# Fitting a nanobody to a DUF2147 domain

The site on this DUF2147 domain-containing protein from Alphaproteobacteria posed a problem of mixed chemistry. Aromatic and aliphatic side chains on its strands lay beside polar ones on nearby helices and loops, so a binder had to cover greasy surface without stranding hydrogen-bonding groups.

Target: MTRFLSWAAALGLAALTAAPALAASASPVGSWEVTTGEARYKITACGDNGELCAKLIWLRDDQRTEQNLAVLNKYVVRGAEQTTANEWQGNVLFDGKAYEGRMTLKSTNYMTLKGCSGILCQTYQLTRI

Starting nanobody: QVQLQESGGGLVQAGGSLRLSCTASGRTFSLYAMGWFRQAPGKEREFVATVNPYGTSTDYADSVKGRFTISRDNAKNTVYLQMNSLKPEDTAVYYCAAAENTPNFGPIKFTYWGQGTQVTVSS

The two are predicted to dock like this:
Amino acid sequence: MTRFLSWAAALGLAALTAAPALAASASPVGSWEVTTGEARYKITACGDNGELCAKLIWLRDDQRTEQNLAVLNKYVVRGAEQTTANEWQGNVLFDGKAYEGRMTLKSTNYMTLKGCSGILCQTYQLTRI
Amino acid sequence: QVQLQESGGGLVQAGGSLRLSCTASGRTFSLYAMGWFRQAPGKEREFVATVNPYGTSTDYADSVKGRFTISRDNAKNTVYLQMNSLKPEDTAVYYCAAAENTPNFGPIKFTYWGQGTQVTVSS
């Protein structure tokens, strides 16, 4: 009788348990902070076809102006529809108007959001928290 | 909330180069997108270049693309415009401008302006 089978049992199970293939999360859902540190957002599903919404959930103390507090705890991105595996496009609500917004998931924990009025675009950088 | 001061303007021959600087004081510079605009006599102010707060995204007017480079040094609270291959039609007052990030992801809106610096390109 060989002792080789005892060692083999430890072999077959160890290799494949750490398959966190979904750790890259194909979704912006979760909580995020702008890389400059002044604001935090919660992104949730808000429609029947995987649409996403972003809510402003926190402002750093020096950013709690009357104007900014007016949007605190409100949705600032609405109805973002997935356009590619890592991109969503929806409406940014600014100054009483809706503008085109594009969310791009760059990695599990990093994304950008671009808000545009014609060719004048601002790109915001966010990290997952 | 932010004060902007341009420098580096002057007289230069066509084909020459200049580097403009704009130093910001007041609120934290890294909260602002920065831009350069220019105004020639009798013309409206026009967009030249912009750089996002992080220094990672730039945009240019078609008339300067390939000749001008915007950059920023957040440690020095300074934005630069490197102007190469200058032409007489580049003659203008050049203005530094700043746009604050907004928590609702607004498009760029320049609300802070410097006093301007004259650039004159002779032929």

Nothing was measured in the lab: every structure was predicted, and each effect was judged from the computed interface. Numbering is sequential along each chain, without an antibody scheme. Each mutant was built on the working design, the best so far, and compared with it.

## A33I

The binder's A33, in CDR1, only grazed target Q122. Next to the starting design, the A33I mutant was predicted to bind better, and it became the working design. Isoleucine also just grazed Q122, but the pose shifted: binder L31, F47 and Y54 gained contacts with target D62, I119 and R60, respectively, while CDR3 gave up some packing. The benefit probably came from this reseating.

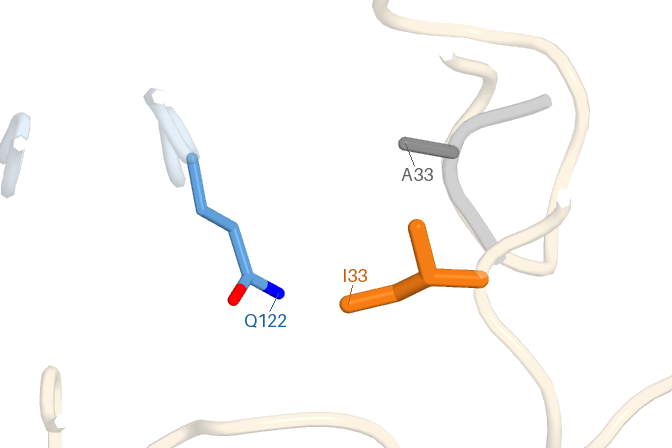
A33I beside target Q122, with the old side chain gray, the new one orange and target residues blue. Each close-up shows one of several predicted models, with close polar atoms joined by dashes; some don't hold up in repeat predictions, and the text doesn't count them.

## N104S

In CDR3, N104 hydrogen-bonded to target N68 and lay against F94. The edit improved predicted binding and was kept. Serine retained the bond and packed on N68, while binder N101 gained a backbone bond to that residue and binder P103 reached target A39. A smaller side chain may have let the loop settle closer.

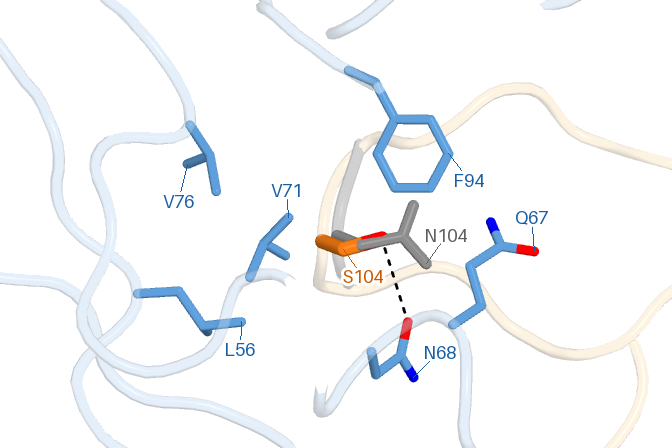
N104S with target N68, V71 and F94.

## F105Y

F105 in CDR3 sat among target Y41, V76, V92, L113, K114, G115 and Y124. With tyrosine introduced, the modelled complex was about as tight, and phenylalanine stayed. The pose differed, however: Y105 packed on target E38, A39, L56, Q63 and Y124, with backbone bonds to Y41 and N68. Its hydroxyl may have been unwelcome in the original, largely nonpolar pocket.

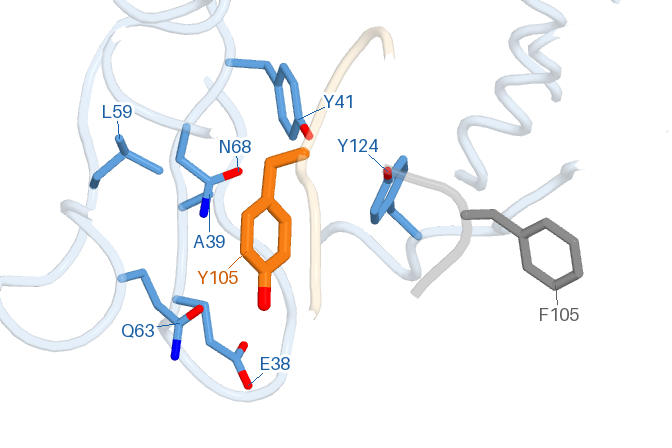
F105Y with target E38, Y41 and Y124, the old binder laid onto the new pose.

## S104N and F110I

S104 bonded to target N68, and F110, also in CDR3, packed on target L120. This mutant was predicted to bind far worse than the working design. The restored asparagine touched target V71, and I110 made no consistent contact. The drop exceeded the earlier gain from serine, hinting that losing the ring also mattered.

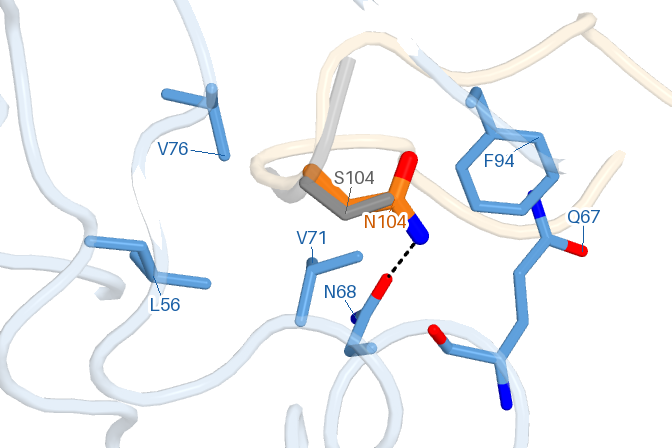
S104N with target N68 and V71.

## F105D

This edit replaced the ring lying among target Y41, V92, L113 and Y124 with aspartate. Predicted binding fell sharply, and no reliable pose emerged. Burying a small charged group there would likely cost both packing and hydration.

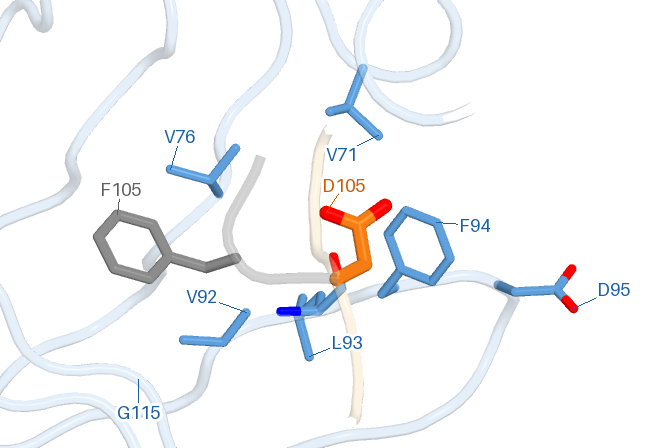
F105D near target V76, V92 and F94, laid onto the earlier design's pose.

## L31V

L31 in CDR1 rested against target D62. With valine, the modelled complex was essentially no different, so leucine remained. V31 made the same contact, suggesting that either side chain's length sufficed.

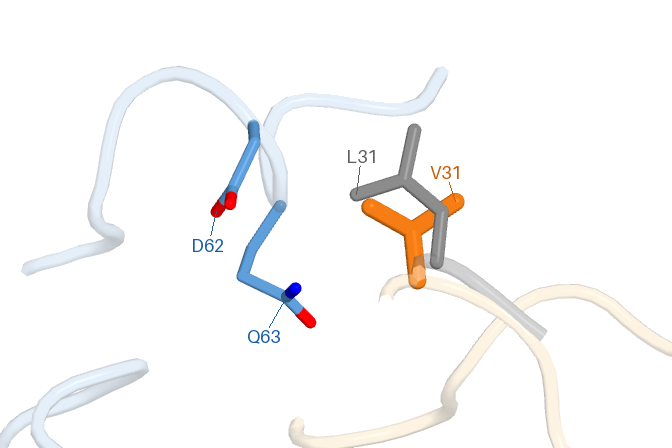
L31V beside target D62 and Q63.

## P107W

P107 in CDR3 packed on target F94, and its backbone bonded to Q67. Next to the working design, the mutant had weaker predicted binding. Tryptophan kept both contacts and added target S117, but binder F47 lost target I119. The bulky ring, or the loss of proline's rigidity, may have disturbed the wider fit.

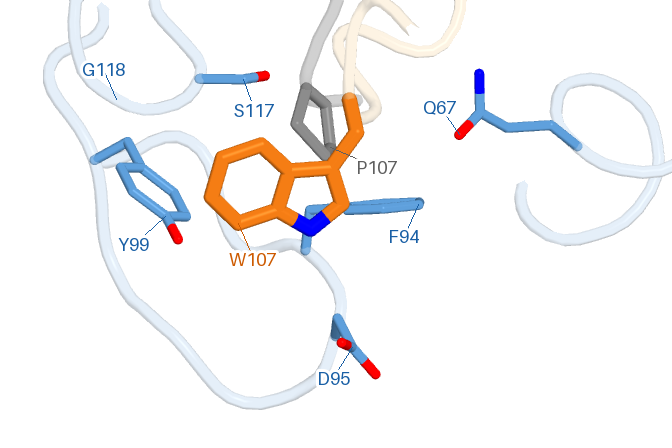
P107W with target Q67, F94 and S117.

## S57T and S104T

S57 in CDR2 brushed target T123, while S104 bonded to target N68. Together these edits greatly reduced predicted binding. T57 still only brushed T123, whereas T104 traded N68 for V71 and binder P103 lost target L59 and Y124. Branching at 104 may have crowded the loop, though neither edit was tested alone.

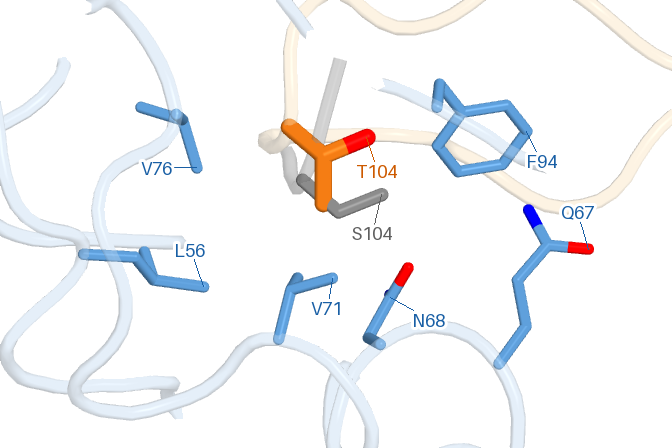
S104T with target N68 and V71.

## I108G

I108 in CDR3 packed on target L120. With glycine introduced, the modelled complex was weaker. G108 hardly reached L120, and binder P103 lost target Y124. Removing the side chain probably sacrificed packing and loosened the loop.

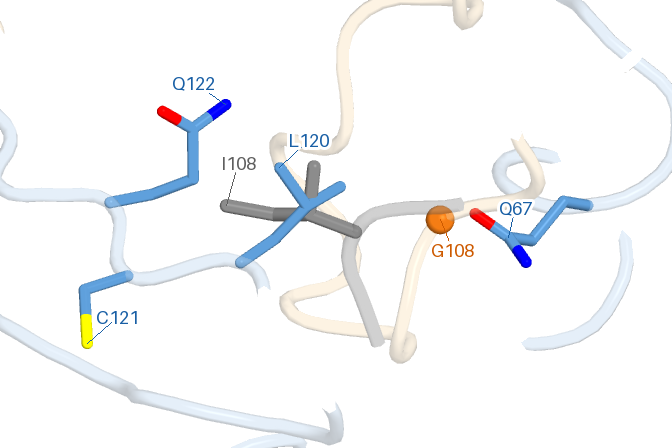
I108G near target L120, C121 and Q122.

## P103N

P103 in CDR3 touched target A39, L59, N68 and Y124, with a backbone bond to Y41. The mutant was predicted to bind far worse and could not be placed with confidence. A polar amide was probably a poor match for the nonpolar surfaces of A39, L59 and Y124.

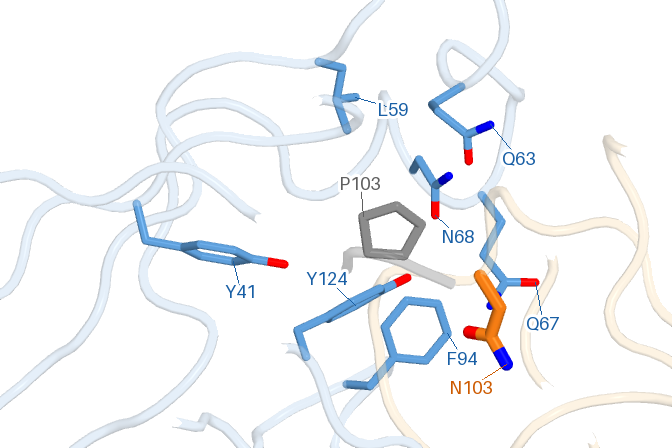
P103N near target Y41, L59 and Y124, laid onto the earlier design's pose.

## I108F

Here an aromatic ring replaced the isoleucine lying against target L120. The edit cut predicted binding steeply. F108 packed on target Q122 instead, binder P103 lost target Y124, and binder S104 lost target N68. Taken with the glycine result, this suggested a position suited to a medium-sized side chain.

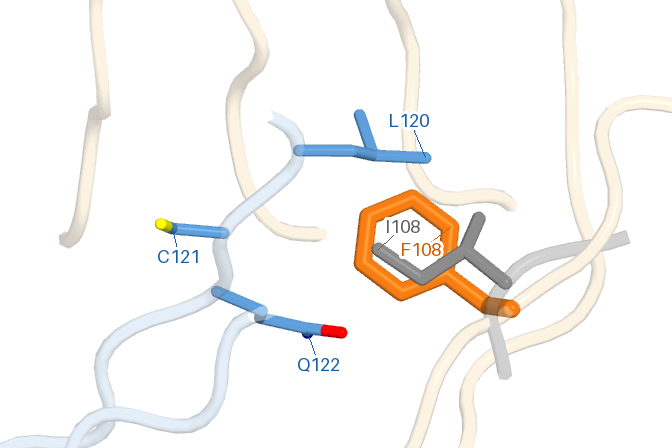
I108F with target L120 and Q122.

## R27L and P103L

R27 in CDR1 had no consistent target contact, while P103 lay against target A39, L59, N68 and Y124. With both leucines introduced, the modelled complex was much tighter, and both edits were carried forward. L27 also stayed off the interface. L103 kept proline's contacts, reached target E38 and Q63, and added a backbone bond to N68. Binder T56 and S57 engaged target Q125 and T123, respectively, while binder S104 left target N68 for V71.

Leucine plausibly filled the space at 103 better, and unlike proline it has a backbone NH to donate. Asparagine has one too, so nonpolar bulk probably mattered. No mutant separated the two edits, however.

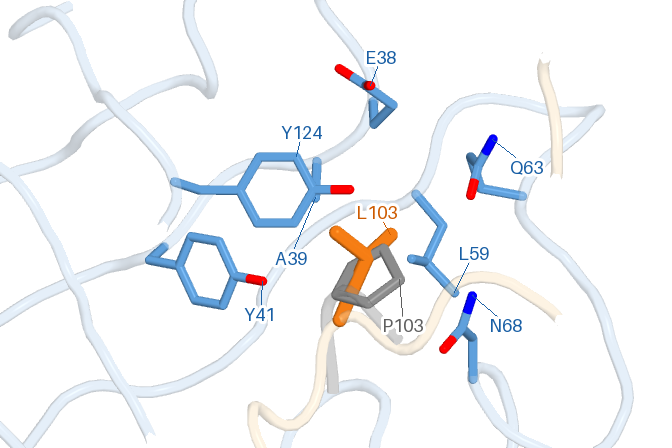
P103L with target E38, A39, Y41, L59, Q63, N68 and Y124.

## Y54E and P107L

Y54 in CDR2 packed on target T36 and E38 and bonded to R60; P107 now lay against target F94, Y99 and S117. Next to the working design, this mutant was predicted to bind far worse, with no dependable pose. Glutamate may have been repelled by target E38, and leucine may have relaxed the loop, but their shares could not be separated.

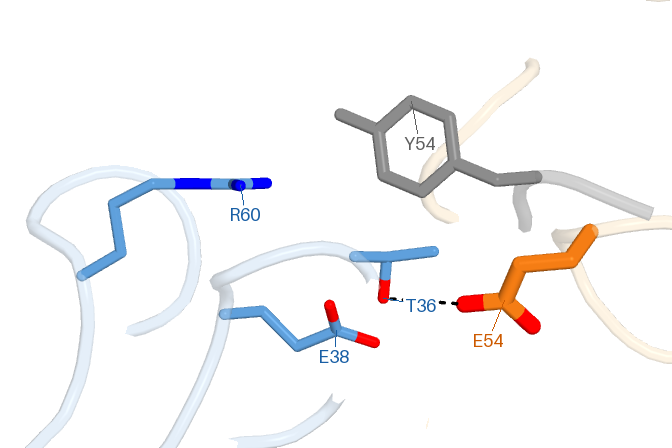
Y54E near target T36, E38 and R60.

## P107K

Lysine replaced the proline resting on target F94, Y99 and S117. Predicted binding dropped substantially. K107 touched the same residues, yet binder T56 and S57 lost contacts with target Q125 and T123. As with tryptophan, losses appeared far from the edit, consistent with proline shaping the loop and so the whole pose.

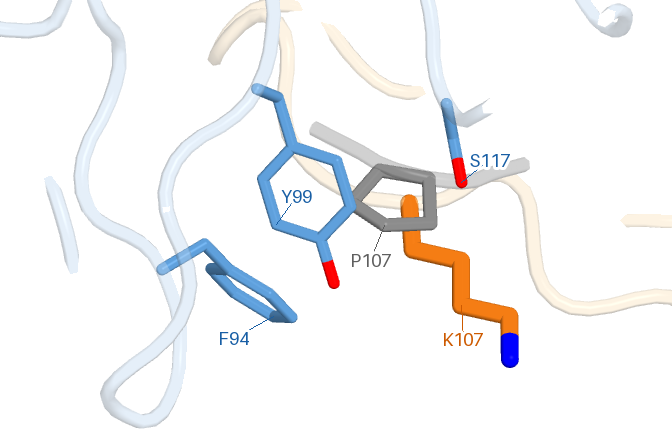
P107K with target F94, Y99 and S117.

## S57R

S57 packed on target T123 and bonded to its backbone. With arginine introduced, the modelled complex was much weaker. R57 preserved both interactions, but binder T56 lost its bonds to target Q125, and binder N101 its bond to target Q122. The long side chain may have pushed CDR2 away from this strand.

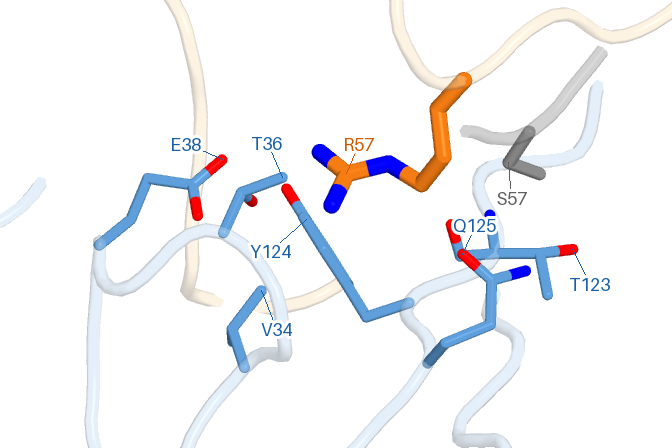
S57R with target T123, Y124 and Q125.

## S104L

S104 by now packed on target V71 and F94. The leucine mutant was predicted to bind far worse than the working design. L104 touched the same residues, but binder T56 and S57 lost their bonds to target Q125 and T123. Despite its nonpolar neighbors, the position probably lacked room, which also fitted the asparagine and threonine results.

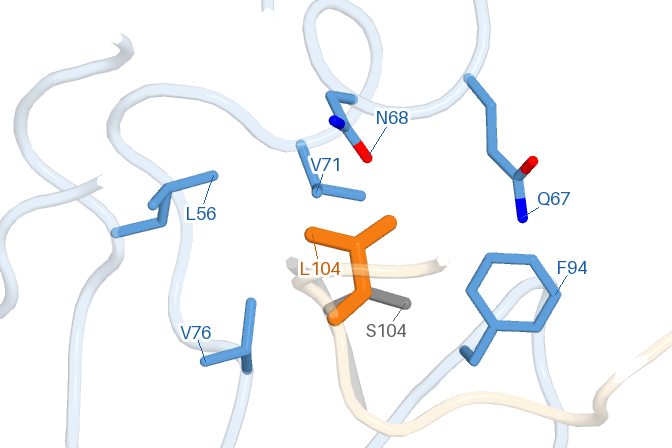
S104L with target V71 and F94.

## What the predictions favor

The best design carried R27L, A33I, P103L and N104S. It had a confidently modelled interface and was predicted to bind far better than the starting nanobody.

Final nanobody: QVQLQESGGGLVQAGGSLRLSCTASGLTFSLYIMGWFRQAPGKEREFVATVNPYGTSTDYADSVKGRFTISRDNAKNTVYLQMNSLKPEDTAVYYCAAAENTLSFGPIKFTYWGQGTQVTVSS

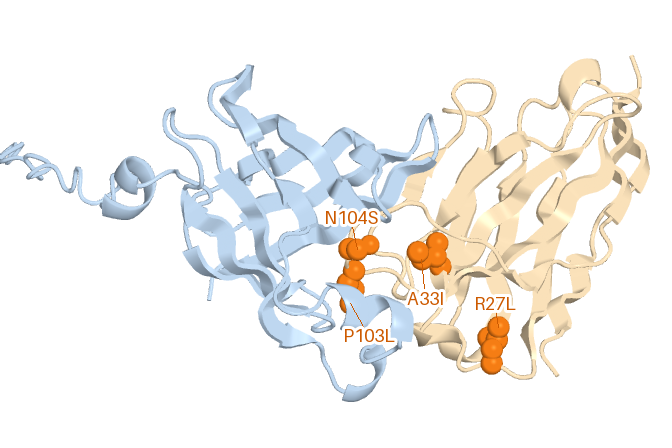
The final complex, with the target pale blue, the binder pale orange and side chains that differ from the start as orange spheres.

The predictions favored an interface centered on CDR3: leucine at 103 against target A39, L59 and Y124; a small serine at 104 beside target V71 and F94; and an aromatic ring at 105, with phenylalanine fitting among target Y41, V92 and L113. They also favored proline at 107, isoleucine at 108 and, less certainly, phenylalanine at 110 against target L120.

Around this core, binder N101 bonded to target Q63, Q122 and Y124, while binder T56, S57 and D59 bonded along the target stretch from C121 to Q125. Binder Y54 bonded to target R60. Isoleucine at 33 appeared to help indirectly, and position 31 accepted leucine or valine.

The computed results argued against an amide at 103, a negative charge at 105, extra bulk at 57 or 104, glycine or a large ring at 108, and replacing proline at 107. They favored side chains that fitted their own space while leaving the hydrogen bonds elsewhere in the interface intact.